Antibody Fv variants against an ArnR1-like winged helix-turn-helix protein

The target was an ArnR1-like winged helix-turn-helix domain-containing protein from Opitutae: MTPQKSQLAFQLKTLFMGSDGTIPESYARTVDKKQLAAWIKEGLIAHRRAEKLYALTPKGEARIK

The starting binder was an antibody Fv: VH: QVQLVQSGAEVKKPGSSVKVSCKASGYIFKSKTLHWVRQAPGQGLEWMGIILPKYGVAYYNQRFKGRVTITADESTSTAYMELSSLRSEDTAVYYCARMESRSNAFEYWGQGTLVTVSS VL: DIVMTQTPLSLSVTPGQPASISCRSSQSLLNDAGDNLLHWYLQKPGQSPQLLIYKASNRFSGVPDRFSGSGSGTDFTLKISRVEAEDVGVYYCMQTVDSPITFGQGTKLEIK

In silico complex, binder last:
């Protein structure tokens, strides 16, 4: 894992820390939009637009262990 | 067992407000989102909004134009939906429902609360 | 808003015969994970809605296997292979891909 990918995994873990694997969209507004899109494209988080949430997928949960 | 038990039927006059309660049991209240859905007599289902009890954040269907307020009381595991400036077309059965992460669907529903708005 | 259109709006079926209900959406219901966020409910007379099928094709726990769902994107179908008397009620499709959450108009199923 490159230093850049290790730092990005830590950012993902920090964003969801203390949650049940879901957060309101507003909690992610400081995260770079391209980074959010990349996590979604990689299947690490899901954007639950109808509820205005981001949620960790099983793959995302495994990445931050 | 997960249960959502709603307050009883109400009869209201136009221009007044109604506040329907939904008491949750059988799970950790703040761990799940709760939604409100209504159904006018003989009509389909209409989504009204959502509360995220953990964060105290609510979102609403814009068609209600700020007439709906959804709140939660963690100490009683109870969600509330308040609809103001009532009109006759607000006569409906109001349901609370819990969305599940795995299915992304409503697996649990309250029994419904009939609100009748008449002069 | 995503418009959900069901056909037919009413269906009368002889017991033991199959039934098919279509739901079409004005926008794709695929999310970024490749799931179709389209769900089917049955509302029996005098009851709250109950979940039948979630994510287009997954049967909810306790739902008989005569119920099946199919489709992707904007075109979805609920099938009942052999209709029974207990299947009477109104069937709704629902999308959870975007806000506001929207339902189809409903399809009333009756026994003739």
């Amino acid at each position: 894992m490159t230093p850049q990918k290790s730092q990005l995994a830590f950012q993902l873990k920090t964003l969801f820390m203390g949650s049940d694997g879901t957060i309101p969209e507003s909690y992610a507004r400081t995260v770079d939009k391209k980074q959010l899109a990349a996590w979604i494209k990689e299947g690490l988080i899901a954007h639950r637009r109808a509820e205005k949430l981001y949620a960790l997928t099983p793959k995302g949960e495994a990445r931050i262990k | 067992q997960v249960q959502l038990v709603q307050s009883g039927a109400e009869v209201k006059k136009p221009g007044s407000s109604v506040k329907v309660s939904c008491k949750a049991s059988g799970y950790i209240f703040k761990s799940k989102t709760l939604h409100w859905v209504r159904q006018a007599p003989g009509q389909g289902l209409e989504w009204m909004g959502i509360i995220l009890p953990k964060y105290g954040v609510a979102y609403y269907n814009q068609r209600f134009k700020g007439r709906v307020t959804i709140t939660a009381d963690e100490s009683t595991s109870t969600a509330y939906m308040e609809l103001s400036s009532l009109r006759s077309e607000d006569t409906a059965v109001y349901y609370c429902a819990r969305m599940e992460s795995r299915s992304n669907a409503f697996e649990y529903w309250g029994q419904g609360t009939l609100v009748t708005v008449s002069s | 808003d995503i418009v959900m259109t069901q056909t037919p709006l009413s269906l009368s079926v002889t017991p033991g015969q199959p039934a098919s209900i279509s739901c079409r959406s004005s926008q794709s219901l695929l999310n970024d994970a490749g799931d179709n966020l389209l769900h089917w409910y049955l509302q029996k007379p005098g009851q709250s809605p109950q979940l039948l099928i979630y994510k287009a094709s997954n049967r909810f726990s306790g739902v008989p296997d005569r119920f099946s769902g199919s489709g992707s994107g904007t075109d979805f179908t609920l099938k009942i292979s052999r209709v029974e008397a207990e299947d009477v009620g109104v069937y709704y499709c629902m999308q959870t891909v975007d806000s506001p959450i929207t339902f189809g108009q409903g399809t009333k199923l009756e026994i003739k």

Antibody residues are labelled HC (heavy chain) or LC (light chain) and numbered sequentially along each chain. At the start, target Glu51, a helical residue, took hydrogen bonds from HC Thr33 and Asn104 and was surrounded by HC His35, Ile50, Tyr59 and Met99. CDR-H2 covered target Thr22, Pro24 and Tyr27, while the LC met target Ile40 and Ala50. Every structure and binding effect described here was computed, not measured.

1. The first step combined HC p.Thr33Tyr with HC p.Tyr55Met and was predicted to bind far worse than the start, which remained the reference (the best design so far). HC Thr33 had hydrogen-bonded to target Glu51, and HC Tyr55 to the backbone of target Thr22. The variant could not be placed reliably, so loss of those bonds is only a plausible cause.

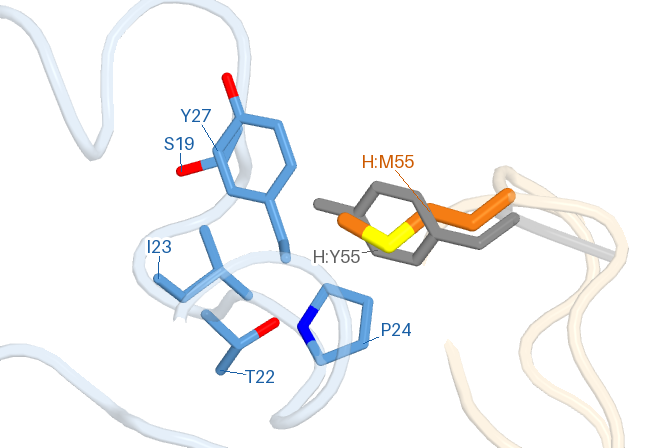
HC p.Tyr55Met near target Thr22, Pro24 and Tyr27, with the old side chain gray, the new one orange and target residues blue. The close-ups each come from a single predicted structure, whose polar contacts are dashed; the text counts only contacts that most of the models share.

2. With HC p.Lys54Arg and LC p.Ile101Val, predicted affinity was higher, and this became the reference. In CDR-H2, Lys54 had bonded to the backbone of target Gly18, whereas arginine lay against target Asp20 and formed a salt bridge. The shorter LC Val101 only grazed target Ala50, and HC Tyr59 and Asn104 loosened their hold on target Glu51. The new charge pair probably outweighed these losses, though neither edit was tested alone.

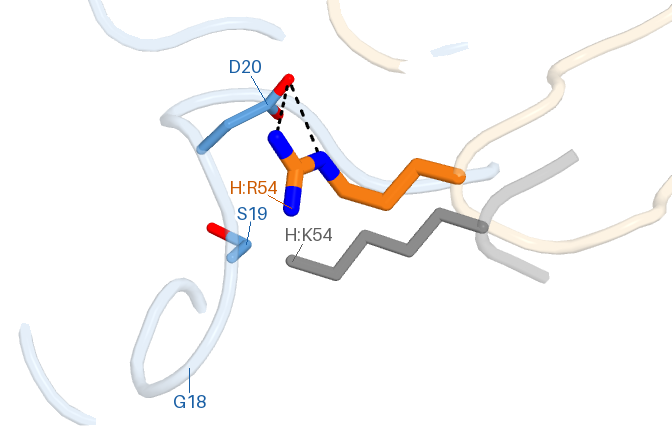
HC p.Lys54Arg beside target Gly18, Ser19 and Asp20.

3. Together, HC p.Ser31Asn, HC p.Leu52Lys and LC p.Asp98Arg were far inferior by the score. HC Leu52 had rested on target Pro24 and Leu53, a nonpolar patch likely to suit a charged lysine poorly. The antibody docked differently, with HC Lys52 bonding to the backbone of target Thr14 and Leu15, LC Arg98 meeting target Gln7, and HC Asn31 finding no consistent partner.

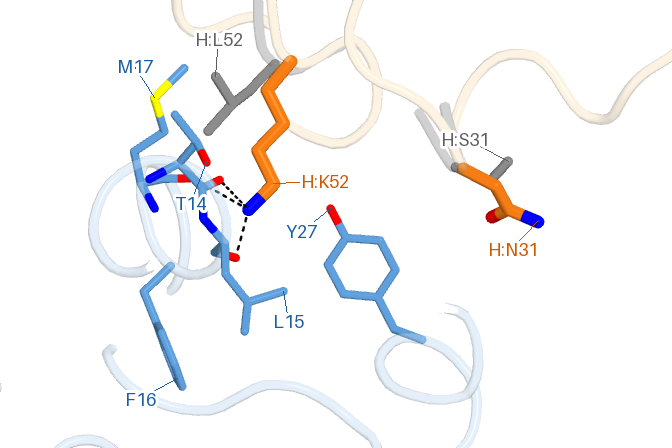
HC p.Leu52Lys and p.Ser31Asn with target Thr14, Leu15 and Met17, the old binder overlaid on the new pose.

4. The pair HC p.Ile50Asn and LC p.Thr96Ser was predicted to bind better and was carried forward. HC Ile50 had pressed against target Glu51, which asparagine only brushed, and LC residue 96 stayed in marginal contact with target Ala50. These contacts do not explain the gain. It may have been indirect, since HC Arg54 acquired a bond to the backbone of target Gly18 and HC Val57 settled against target Pro24.

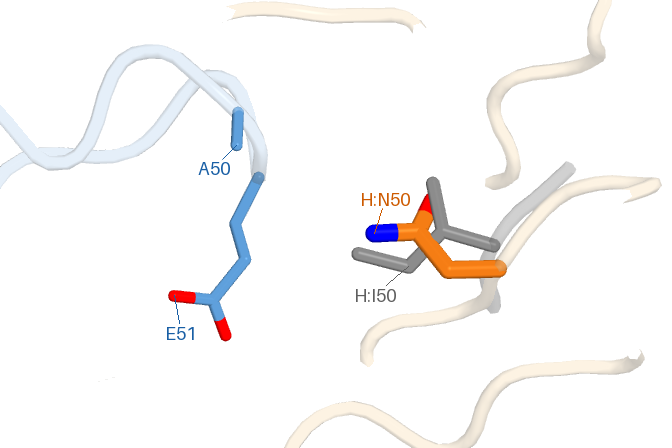
HC p.Ile50Asn next to target Ala50 and Glu51.

5. After HC p.His35Lys and LC p.Val97Phe, predicted affinity was much lower. HC His35 had been at the edge of target Glu51, and LC Val97 at the edge of target Arg49 and Ala50. No dependable complex emerged, so the contacts cannot show which edit did the harm.

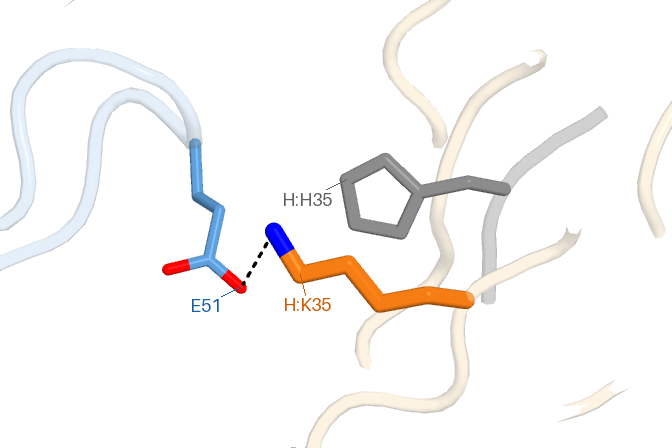
HC p.His35Lys with target Glu51.

6. This step made HC p.Arg54Tyr, HC p.Val57Met and HC p.Tyr59Asn, and was inferior by the score. HC Tyr54 kept the bond to the target Gly18 backbone, HC Met57 stayed on target Pro24, and HC Asn59 retained target Lys52 while bonding to the Glu51 backbone. Further hydrogen bonds appeared elsewhere, so the contacts offer no clear explanation. Removing a positive charge near target Asp20 may have contributed.

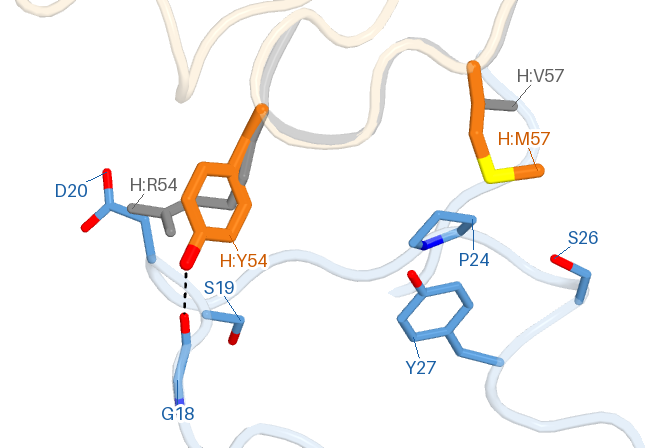
HC p.Arg54Tyr and p.Val57Met near target Gly18, Asp20 and Pro24.

7. Combining HC p.Asn104Glu with the reversion LC p.Ser96Thr left predicted affinity about the same, and the reference stood. In CDR-H3, glutamate made fuller contact with target Arg48 than asparagine had, but also came near the negative target Glu51, so attraction and repulsion may have cancelled. LC Thr96, like serine, only skimmed target Ala50.

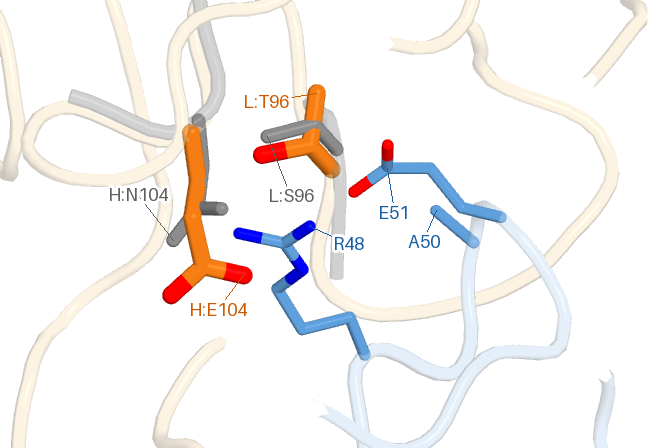
HC p.Asn104Glu and LC p.Ser96Thr with target Arg48, Ala50 and Glu51.

8. A variant carrying HC p.Tyr59Trp and LC p.Ser96Asp was predicted to bind worse. Tryptophan lay against target Lys52 as tyrosine had, and aspartate hardly reached target Ala50. Some contacts formed elsewhere, but HC Tyr55 lost target Ile23, HC Val57 lost target Pro24, and LC Asp32 lost target Ile40. The larger ring or the added charge may have shifted the fit.

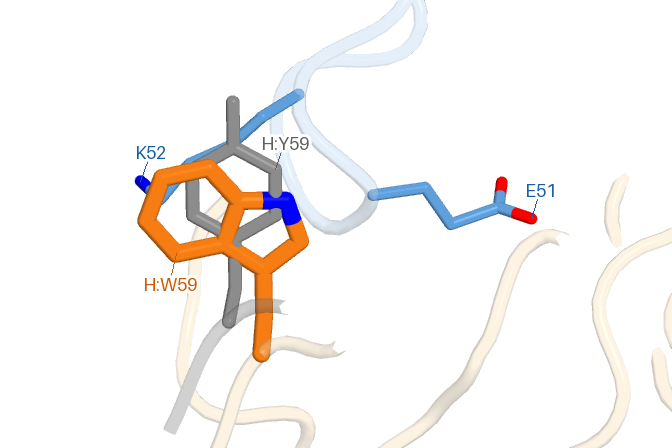
HC p.Tyr59Trp beside target Glu51 and Lys52.

9. For HC p.Thr33Val with HC p.Tyr55Pro, predicted affinity was far lower. Valine resembles threonine in shape and still touched target Glu51, but had no hydroxyl to bond with it. Proline likewise kept contact with target Pro24 and Tyr27 while losing the bond to the target Thr22 backbone. HC His35 gained a bond to target Glu51, which apparently could not make up for the losses.

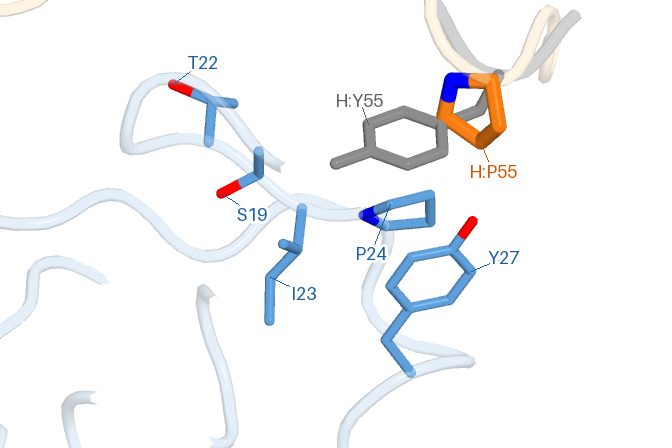
HC p.Tyr55Pro near target Thr22, Ile23, Pro24 and Tyr27.

10. Introducing HC p.Ser101Arg and LC p.Ser96Arg gave a design far inferior by the score. The serines had lightly touched target Arg48 and Ala50, respectively, and the variant had no trustworthy docking. Long, positive side chains may have been hard to accommodate near target Arg48 and Arg49.

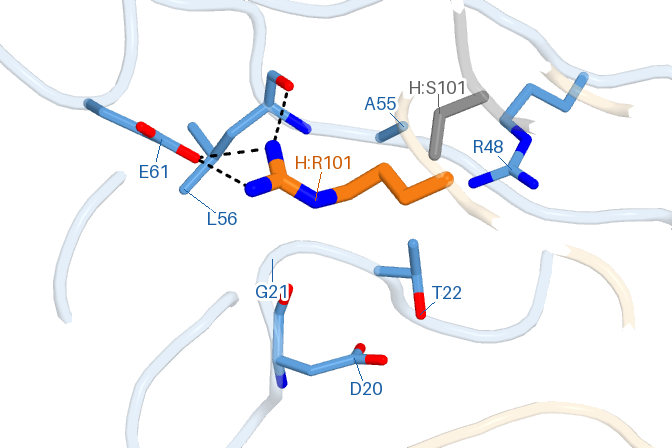
HC p.Ser101Arg among target Asp20, Thr22, Arg48 and Leu56.

11. With HC p.Val57Gly and LC p.Ser96Asp, the antibody was predicted to bind much worse. Glycine gave up the contact that HC Val57 had made with target Pro24, while LC Asp96 again stayed marginal to target Ala50. That lost contact is a reasonable suspect, but so is the aspartate, which was shared with step 8.

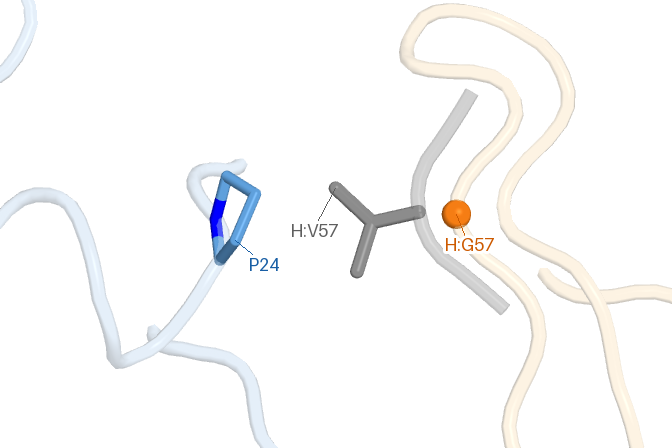
HC p.Val57Gly next to target Pro24.

12. The set HC p.Asn50Ile, HC p.Val57Glu and HC p.Asn104Glu was superior by the score and became the reference. Restored HC Ile50 again sat against target Glu51. HC Glu57 kept the contact with target Pro24 and added a hydrogen bond to target Ser26, which valine's side chain could not make. HC Glu104 only grazed target Arg48, and HC Tyr55 gained a further bond to target Thr22. Given steps 4 and 7, HC Glu57 seems the likeliest contributor, but it was not isolated.

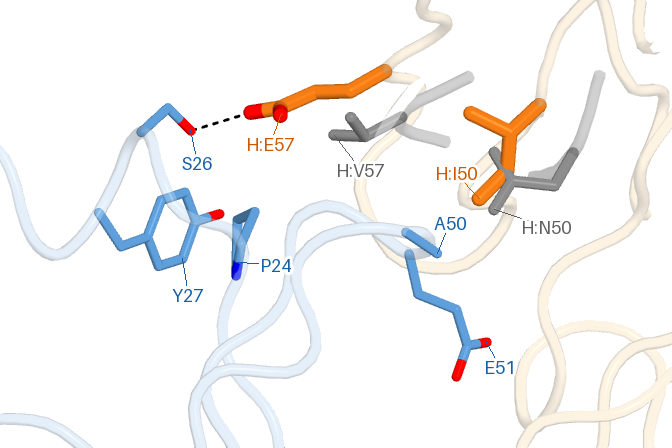
HC p.Val57Glu and p.Asn50Ile with target Pro24, Ser26 and Glu51.

13. Following HC p.Glu104Arg and LC p.Val97Ile, predicted affinity was lower. Arginine made closer contact with target Arg48 than glutamate had, putting positive charges side by side. LC Ile97 remained peripheral, near target Arg49 and Ala50, so repulsion is the more natural reading.

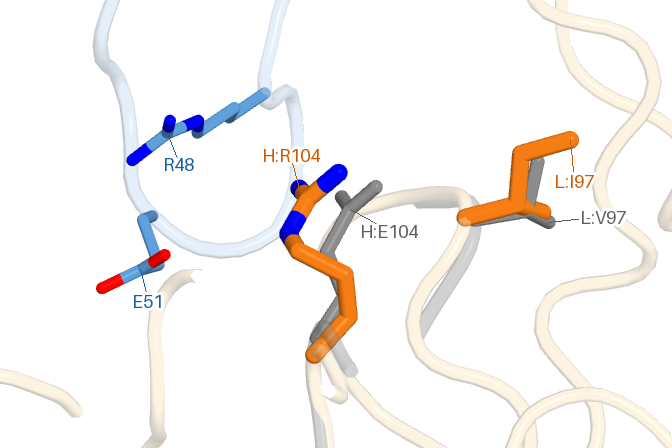
HC p.Glu104Arg and LC p.Val97Ile with target Arg48 and Glu51.

14. This step joined HC p.Ile50Val, HC p.Arg54Asp and LC p.Val101Leu, and was predicted to bind far worse. The salt bridge from HC Arg54 to target Asp20 gave way to neighbouring negative charges, and the shorter HC Val50 no longer held target Glu51. LC Leu101 made fuller contact with target Ala50, but the charge reversal and lost packing probably counted for more.

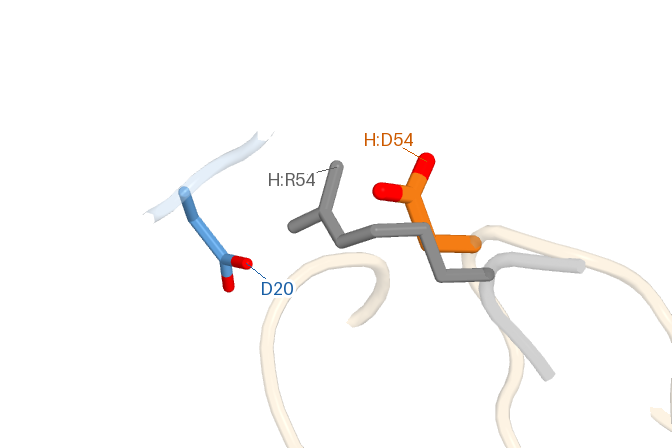
HC p.Arg54Asp beside target Asp20.

15. The combination of HC p.Ser101Tyr and LC p.Asp32Trp was inferior by the score. HC Tyr101 engaged target Arg48 more fully than serine had and bonded to the target Leu56 backbone. In CDR-L1, Trp32 exchanged aspartate's contact with target Ile40 for target Gly43, Ala46 and Thr57. HC Glu104 also gained a salt bridge to target Arg48, so the contacts do not readily explain the decline.

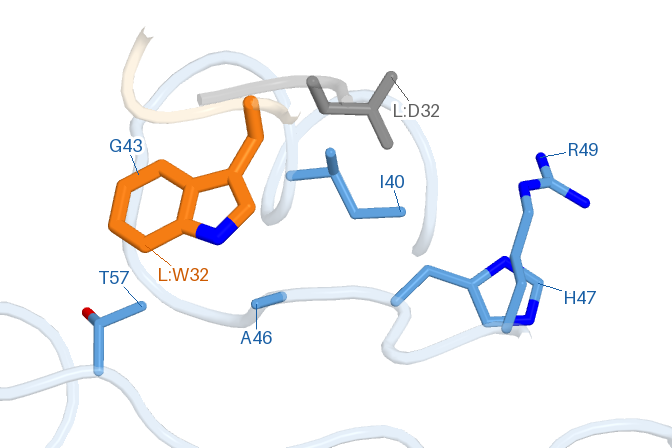
LC p.Asp32Trp near target Ile40, Gly43, Ala46 and Thr57.

The best design overall came from step 12: VH: QVQLVQSGAEVKKPGSSVKVSCKASGYIFKSKTLHWVRQAPGQGLEWMGIILPRYGEAYYNQRFKGRVTITADESTSTAYMELSSLRSEDTAVYYCARMESRSEAFEYWGQGTLVTVSS VL: DIVMTQTPLSLSVTPGQPASISCRSSQSLLNDAGDNLLHWYLQKPGQSPQLLIYKASNRFSGVPDRFSGSGSGTDFTLKISRVEAEDVGVYYCMQSVDSPVTFGQGTKLEIK

It differed from the start by HC p.Lys54Arg, p.Val57Glu and p.Asn104Glu, plus LC p.Thr96Ser and p.Ile101Val. Its predicted affinity was far higher than the start's, and its interface was modelled with moderate confidence.

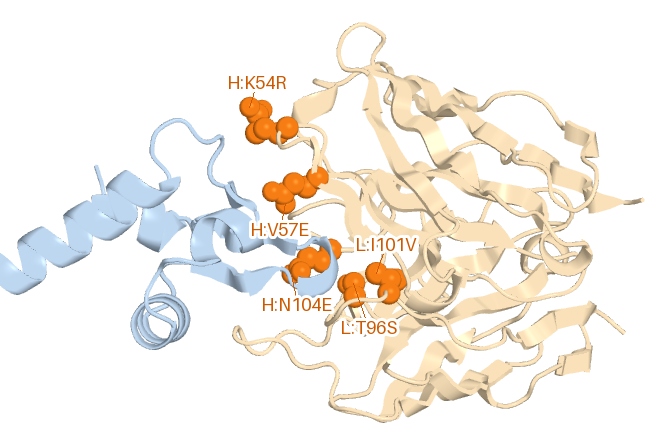
The whole final complex, with the target pale blue, the binder pale orange and side chains that differ from the start as orange spheres.

Since every step changed several residues, the preferences at single positions are inferences. Around target Glu51, the predictions favored a small hydrogen-bond donor, HC Thr33, with HC Ile50 and Met99 alongside, although asparagine also served at HC 50. Across target Thr22 to Tyr27, they favored the ring and hydroxyl of HC Tyr55 and a side chain such as HC Glu57 that both covered target Pro24 and bonded to target Ser26. They also favored a positive HC Arg54 facing target Asp20 and a nonpolar HC Leu52 on target Leu53. HC Tyr59 on target Lys52 and LC Asp32 on target Ile40 completed the interface.

The predictions disfavored designs that put like charges near target Asp20 or Arg48, removed the hydroxyls at HC 33 and 55, placed a charge at HC 52 or LC 96, or added bulk at HC 101. Extra contacts alone were a poor guide to predicted affinity.